# Minibinder variants against a Bacillales AraC-family regulator

The target was an AraC-family transcriptional regulator from Bacillales, or possibly one domain of it.

Target sequence: MNEDAIFKSVYETILSRDTRHDGQYYVGITSTGIFCRPSCRSRTPKPENVRVYDSIEGALAAGFRPCKRCKPENPSPHGPDAELAETVLGLIRTRYGENLTLHGLASELNMSPYHLQRTFKRTTGISPSRQLLLTRMEEAKRRLSRSEQAIGEIAAAVGFRSASHFSAAFQKAAGCTPNEYREQNARNS

Starting binder: SLSPAAREAIAEFEALIDAIQDADSEKEFNQLEKDFKDFFKKLKKEDPALFKFQKEMYIEQMD

The two are predicted to dock like this:
Amino acid sequence: MNEDAIFKSVYETILSRDTRHDGQYYVGITSTGIFCRPSCRSRTPKPENVRVYDSIEGALAAGFRPCKRCKPENPSPHGPDAELAETVLGLIRTRYGENLTLHGLASELNMSPYHLQRTFKRTTGISPSRQLLLTRMEEAKRRLSRSEQAIGEIAAAVGFRSASHFSAAFQKAAGCTPNEYREQNARNS
Amino acid sequence: SLSPAAREAIAEFEALIDAIQDADSEKEFNQLEKDFKDFFKKLKKEDPALFKFQKEMYIEQMD
Repeated sequence: MNEDAIFKSVYETILSRDTRHDGQYYVGITSTGIFCRPSCRSRTPKPENVRVYDSIEGALAAGFRPCKRCKPENPSPHGPDAELAETVLGLIRTRYGENLTLHGLASELNMSPYHLQRTFKRTTGISPSRQLLLTRMEEAKRRLSRSEQAIGEIAAAVGFRSASHFSAAFQKAAGCTPNEYREQNARNS
Repeated sequence: SLSPAAREAIAEFEALIDAIQDADSEKEFNQLEKDFKDFFKKLKKEDPALFKFQKEMYIEQMD
């Protein structure tokens, strides 16, 4: 991307208070020494006082400190990165029982697998594959404690093709076997 | 029980998965995915029993 084009696009969003660049770019304001989200409503700086950074670390290294009003150091509640994360989380929540892969998700979202993984991890703190595993393990725990469903049936229901793989993944995640978890957390039937 | 060679292969496998998740460029990501596929192909030839075990453990997480 041309740096002049990036500056113009980000500056436009400063003027319009548009959130489309929030979480992707950060606006250093040389007259105040603070950095903001592009959509921050605190000021409309002159172009010559604006420096655009693509990371919080870059803005901090340049000597700017975060704005107390827009809190640019926190994950953006809006913008394309947040929307992508919400979309992927929704797909995982509803489709964890399917063969859901990074490449499949990327294809559905018309993105490269690299870009999807990087953006999701930057926004949420973990990879899509890790989030899927955590979601599957949470659902497995719920079924183990709330039902008498056979372990192999639970494994299939939460998206594992083999009960042995499920049991190994469960033991790694929970510190005990599925049967041990059930015994420790069984309810009166 | 696992041999020292099997334990080393499992550690290398897990390190490759972690590296893919932490890649800093698309070129690095693509190279690491290629390295992962090459590792698995080599494992199939050199230790078919460990290959089957690793495949069963991680097939749902691979493309």

Every structure and every effect on binding described here came from computation, and none was measured in an experiment.

## 1. D63→N

The binder's last residue, D63, lay in a loop and grazed target T101, L102 and H103. With D63→N, predicted affinity was higher than for the starting binder, and this mutant became the parent.

N63 only brushed target T101, but contacts appeared along binder helix 3. F53 packed against target H165 and formed a backbone hydrogen bond to it, while the Q61 backbone bonded to target S129. Removing a negative charge may have let this helix settle closer to the target.

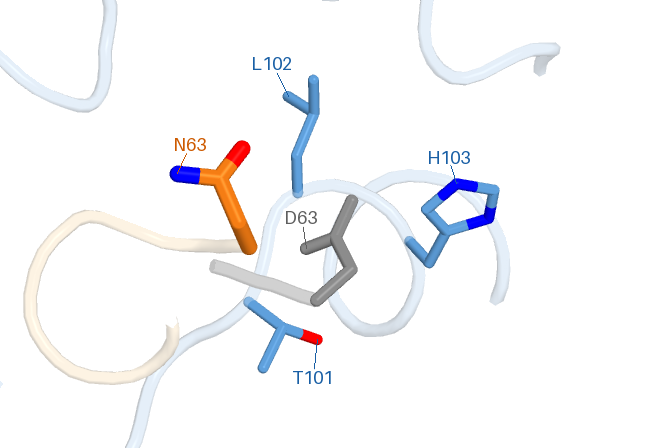
D63→N, with the old side chain in gray, the new one in orange, and target T101, L102 and H103 in blue. In every panel, a dashed line is a polar contact in that particular model; a bond that most other predictions lack is treated as absent in the text.

## 2. I20→E, D24→P, E56→R

In the parent, the backbones of I20 and D24 hydrogen-bonded to target Q117 and Y114, respectively. D24 also formed a salt bridge with target R118, and binder E56 skimmed target S162 and H165. The triple mutant scored far below the parent.

It could not be placed reliably on the target. Proline cannot form a salt bridge and may have distorted the loop, but either of the other mutations could also have been responsible.

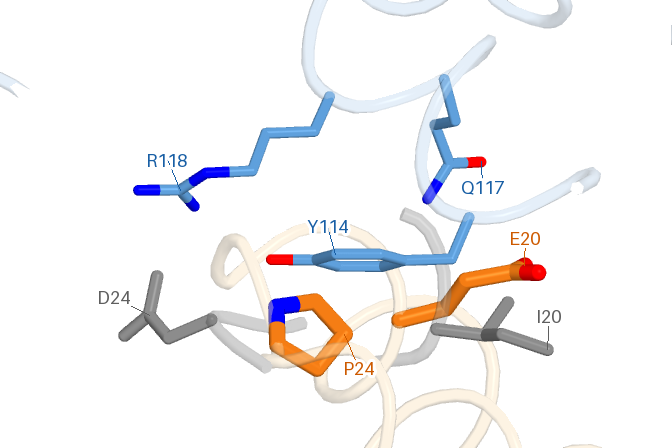
D24→P and I20→E, overlaid on the parent's pose, with target Y114, Q117 and R118.

## 3. M57→I, Q61→M, M62→I

In binder helix 3, M57 rested on target H165, and the Q61 backbone bonded to target S129. M62 nestled among target L100, T101, L105, P128, S129 and L132, with a main-chain hydrogen bond to L102. Predicted affinity was lower for this mutant, so the parent stayed.

I57 and M61 preserved their predecessors' contacts, but I62 only grazed target L102, H103 and S129. Binder E60 also lost a backbone bond to target R136. Shorter, β-branched isoleucine probably could not reach where flexible M62 had.

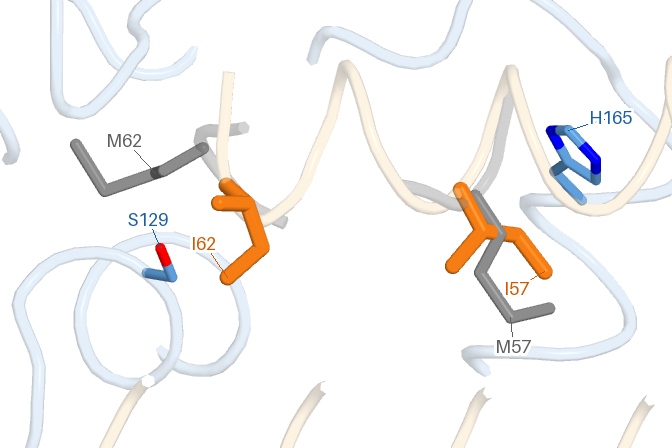
M62→I and M57→I near target S129 and H165, with the parent laid onto the mutant's pose.

## 4. Q21→F, F29→I, I59→T

Binder Q21 hydrogen-bonded to target S127 and, through its backbone, to K121. Binder F29 lay against target L102, P113 and Y114, while I59 lightly touched target N99 and L100. Together, the mutations left predicted affinity far lower than the parent's.

No dependable pose emerged. Losing the aromatic ring from a hydrophobic patch was one plausible cause, and losing the polar side chain at 21 was another.

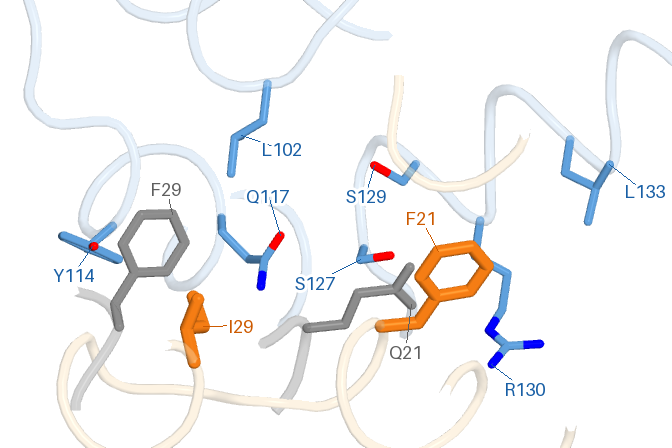
Q21→F and F29→I, with target residues including L102, Y114, S127 and R130.

## 5. M57→I, I59→D

The parent's M57 leaned on target H165, and its I59 sat at the edge of target N99 and L100. This mutant scored above the parent, and both mutations were carried forward.

I57 still packed against target H165, and D59 just reached target T101. Binder Q61 and M62 gained backbone-to-backbone hydrogen bonds with target L102 and H103, respectively, and Q61 packed against target S129. Binder E60 gave up its bond to target R136 and its packing against F160 and H165. The helix end apparently shifted into a better backbone pairing, though neither mutation was tested alone.

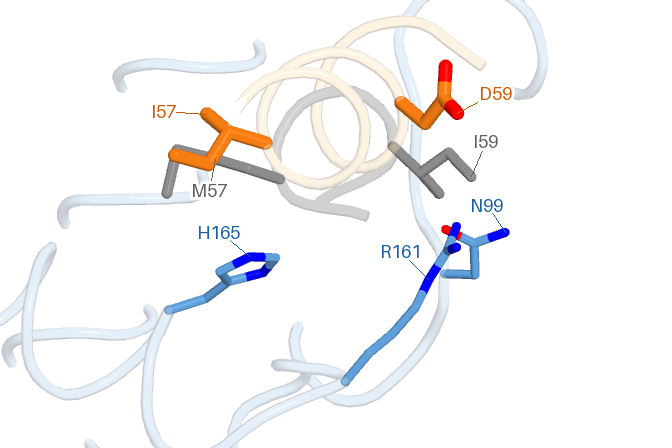
I59→D and M57→I beside target N99, R161 and H165.

## 6. E26→M, E60→N, Q61→W

Binder E26 packed against target Y114, E60 hydrogen-bonded to target H165, and Q61 contacted target L102 and S129. Predicted affinity was much lower after the three replacements, and none was kept.

M26 stayed on target Y114, while N60 made only glancing contacts. W61 retained the backbone bond and spread over target L100, T101, L102, P128, S129 and L132, and binder Q21 gained a bond to target S127. These contacts did not readily explain the drop, which came despite the broader packing.

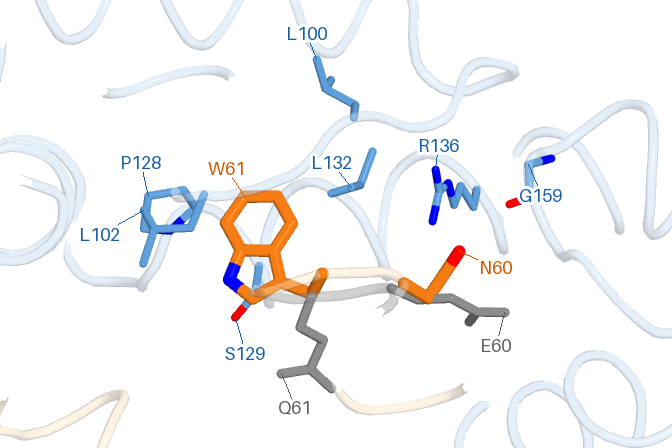
Q61→W and E60→N, with target residues including L100, L102, S129 and R136.

## 7. S25→F, D59→L

The backbone of binder loop residue S25 bonded to target Y114, and D59 had marginal contact with target T101. The resulting mutant scored far below the parent.

Its position on the target was uncertain. A bulky ring may have disturbed the loop, or a hydrophobic residue at 59 may have undone the arrangement seen in mutant 5.

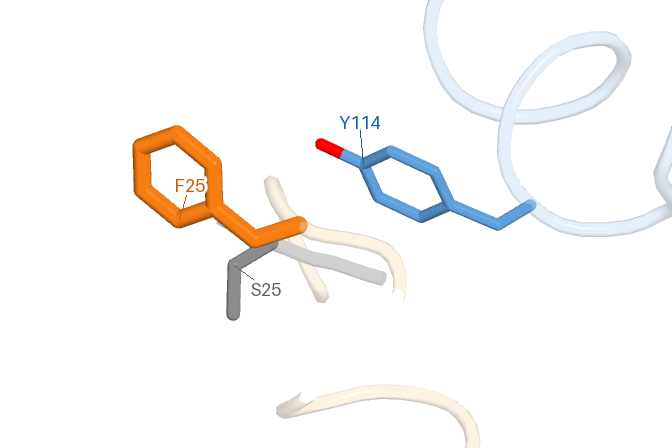
S25→F next to target Y114, superimposed on the parent's pose.

## 8. E26→K

This mutation reversed the charge of E26, which lay against target Y114 at the start of binder helix 2. Predicted affinity was lower, and the parent was retained.

K26 still packed against target Y114, so the contacts offered no explanation. Acidic residues generally stabilize the N-terminal end of a helix, and lysine may have forfeited that benefit.

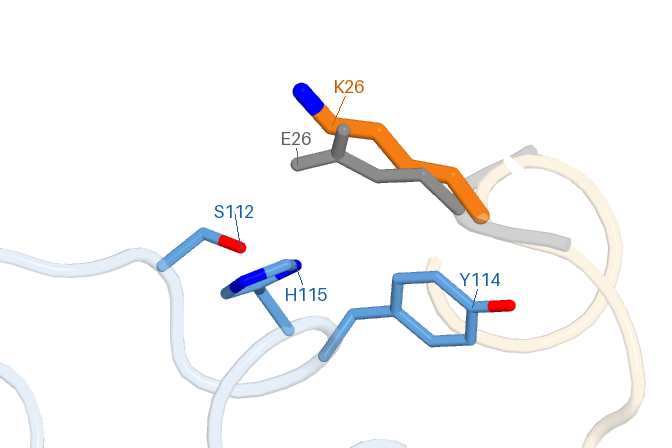
E26→K with target S112, Y114 and H115.

## 9. E26→L, D59→Y

Two acidic binder residues were replaced: E26, on target Y114, and D59, at the fringe of target T101. Compared with the parent, the mutant had far lower predicted affinity.

There was no trustworthy pose to inspect. The result fitted a preference for acidic side chains at one or both positions, without separating them.

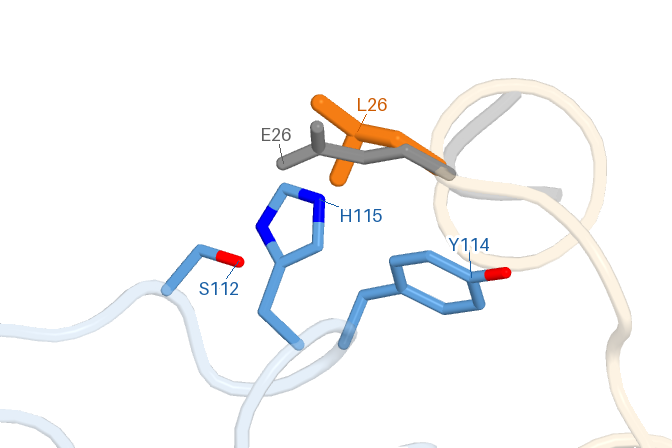
E26→L, laid onto the parent's pose, near target S112, Y114 and H115.

## 10. Q21→R, A23→V

Binder Q21 bonded to target K121 and S129 and packed against S127, while binder A23 brushed target Y114 and R118. The pair scored far below the parent.

R21 held both hydrogen bonds but lost the packing, and V23 now rested on target Y114. Arginine may have been repelled by target K121 and R130, although valine could also have strained the loop.

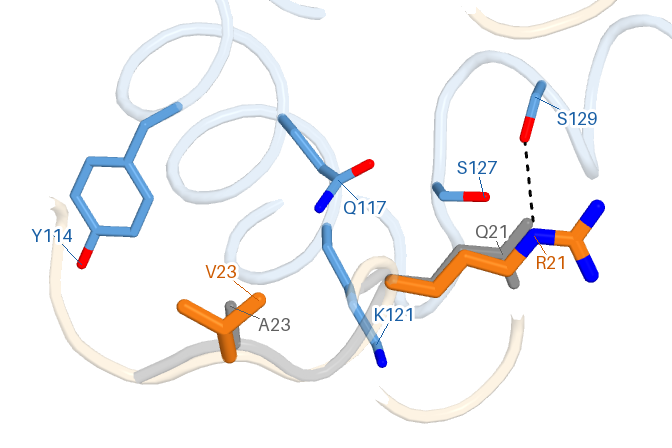
Q21→R and A23→V with target Y114, Q117, K121, S127 and S129.

## 11. E56→D

Binder E56, in light contact with target S162 and H165, was shortened by one methylene group. Predicted affinity was essentially unchanged, and the mutation was not kept.

D56 had no persistent target contact, while binder D59 and E60 picked up contacts with target R161. Position 56 seemed peripheral enough to accept either acid.

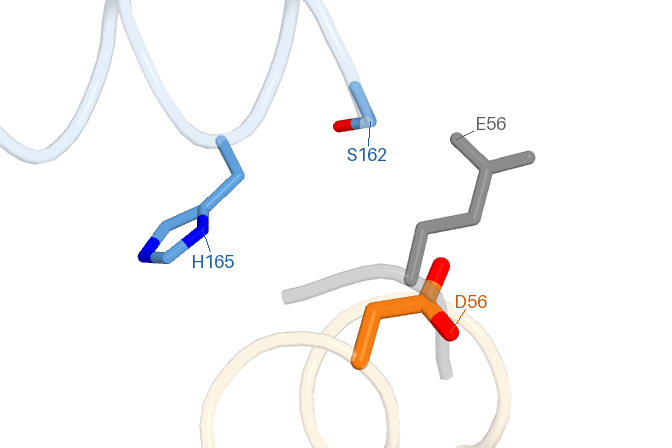
E56→D beside target S162 and H165.

## 12. D22→Y, E60→H, N63→R

In the parent, D22 formed a salt bridge with target K121, E60 bonded to target H165, and N63 skimmed target T101 and H103. Changing all three gave a mutant that scored far below it.

No reliable complex was predicted. Removing two acids and adding an arginine may have been unfavorable near the target's basic residues, but no single cause was isolated.

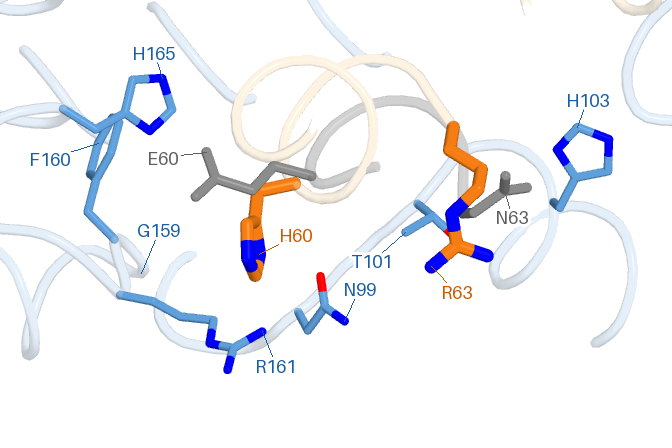
E60→H and N63→R, with target residues including T101, H103, R161 and H165.

## 13. D22→W, M62→Y

Binder D22 paired with the charge of target K121, while M62 packed against target L102 and bonded to the H103 backbone. With aromatics at both positions, predicted affinity was much lower than the parent's.

Y62 kept both contacts, and binder E60 gained packing against target R161. W22 lay against target K121 but could not form a salt bridge. That loss was the likelier cause, though a poor fit of tyrosine remained possible.

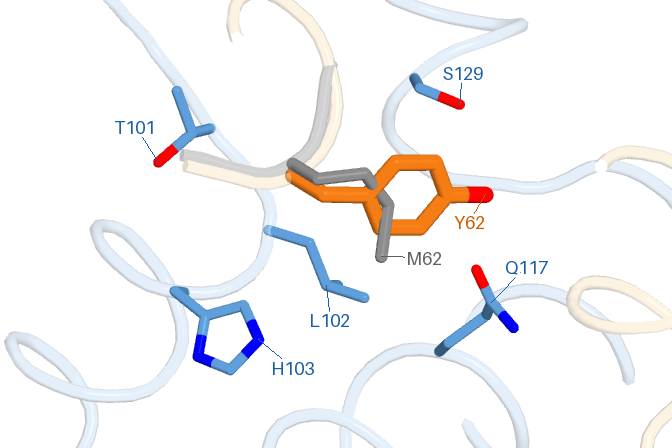
M62→Y among target T101, L102, H103, Q117 and S129.

## 14. Q21→D, E60→S, Q61→M

Binder Q21 contacted target K121, S127 and S129, E60 bonded to target H165, and Q61 met target L102 and S129. The mutant scored above the parent and replaced it, carrying all three mutations forward.

D21 kept the backbone bond to target K121, formed salt bridges with K121 and R130, and hydrogen-bonded to S127. S60 lost the bond to target H165, and M61 made the same contacts as glutamine had. The new charge pairing was the most plausible source of the gain, although Q21→D was never tested alone.

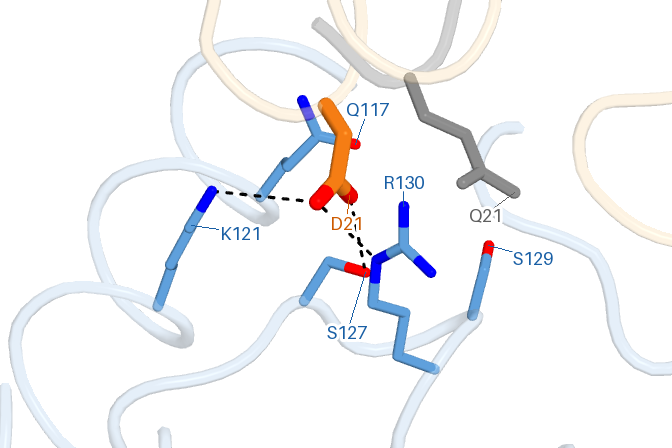
Q21→D with target Q117, K121, S127, S129 and R130.

## 15. D21→Y, S25→V, F29→M

Binder D21 bridged target K121 and R130, the S25 backbone bonded to target Y114, and F29 covered target L102, P113 and Y114. Predicted affinity came out far lower, leaving the parent in place.

The mutant had no convincing pose. Tyrosine could not supply the salt bridges, and the other mutations may have loosened the fit around target Y114.

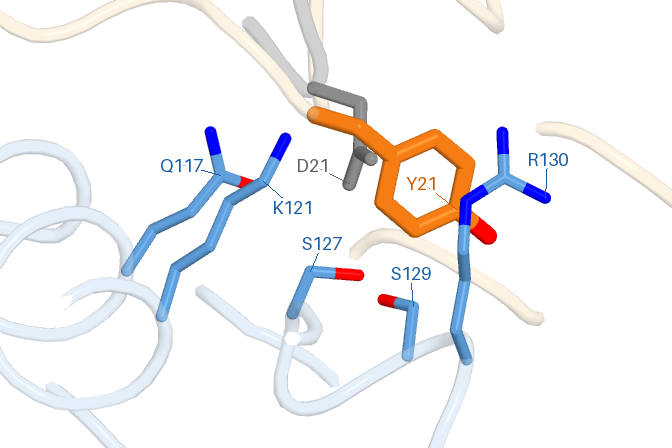
D21→Y, overlaid on the parent's pose, with target residues including K121, S127 and R130.

## The best design and what the target wants

Mutant 14 was the best of the series and scored far above the starting binder. It carried Q21→D, M57→I, I59→D, E60→S, Q61→M and D63→N.

Final binder: SLSPAAREAIAEFEALIDAIDDADSEKEFNQLEKDFKDFFKKLKKEDPALFKFQKEIYDSMMN

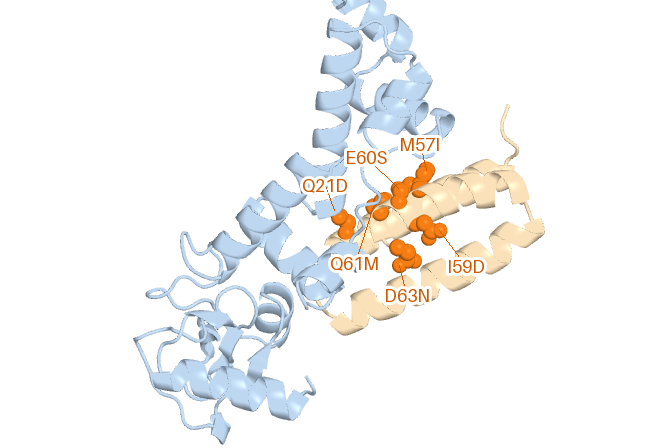
The final complex, with the target in pale blue, the binder in pale orange, and side chains that differ from the start as orange spheres.

The predictions favored acidic side chains on binder helix 1, where D18, D21 and D22 paired with target K121 and R130. Around target Y114, they favored keeping the binder's small loop residues, acidic E26 and aromatic F29. Hydrogen bonds from the binder's I20 backbone to target Q117, and from its E33 to target H103, flanked this patch.

On helix 3, the favored arrangement set hydrophobic F53 and I57 against target H165 and paired the backbones of M61 and M62 with target L102 and H103. It included aspartate at binder position 59 and neutral asparagine at 63, while 56 accepted either acid and 60 did not require glutamate.

The predictions argued against lysine at binder position 26. Less certainly, because these mutations came in combinations, they also disfavored aromatics at 21 or 22, arginine at 21, proline or bulkier residues in the 23–25 loop, leucine or tyrosine at 59, tryptophan at 61, and replacing F29 or M62.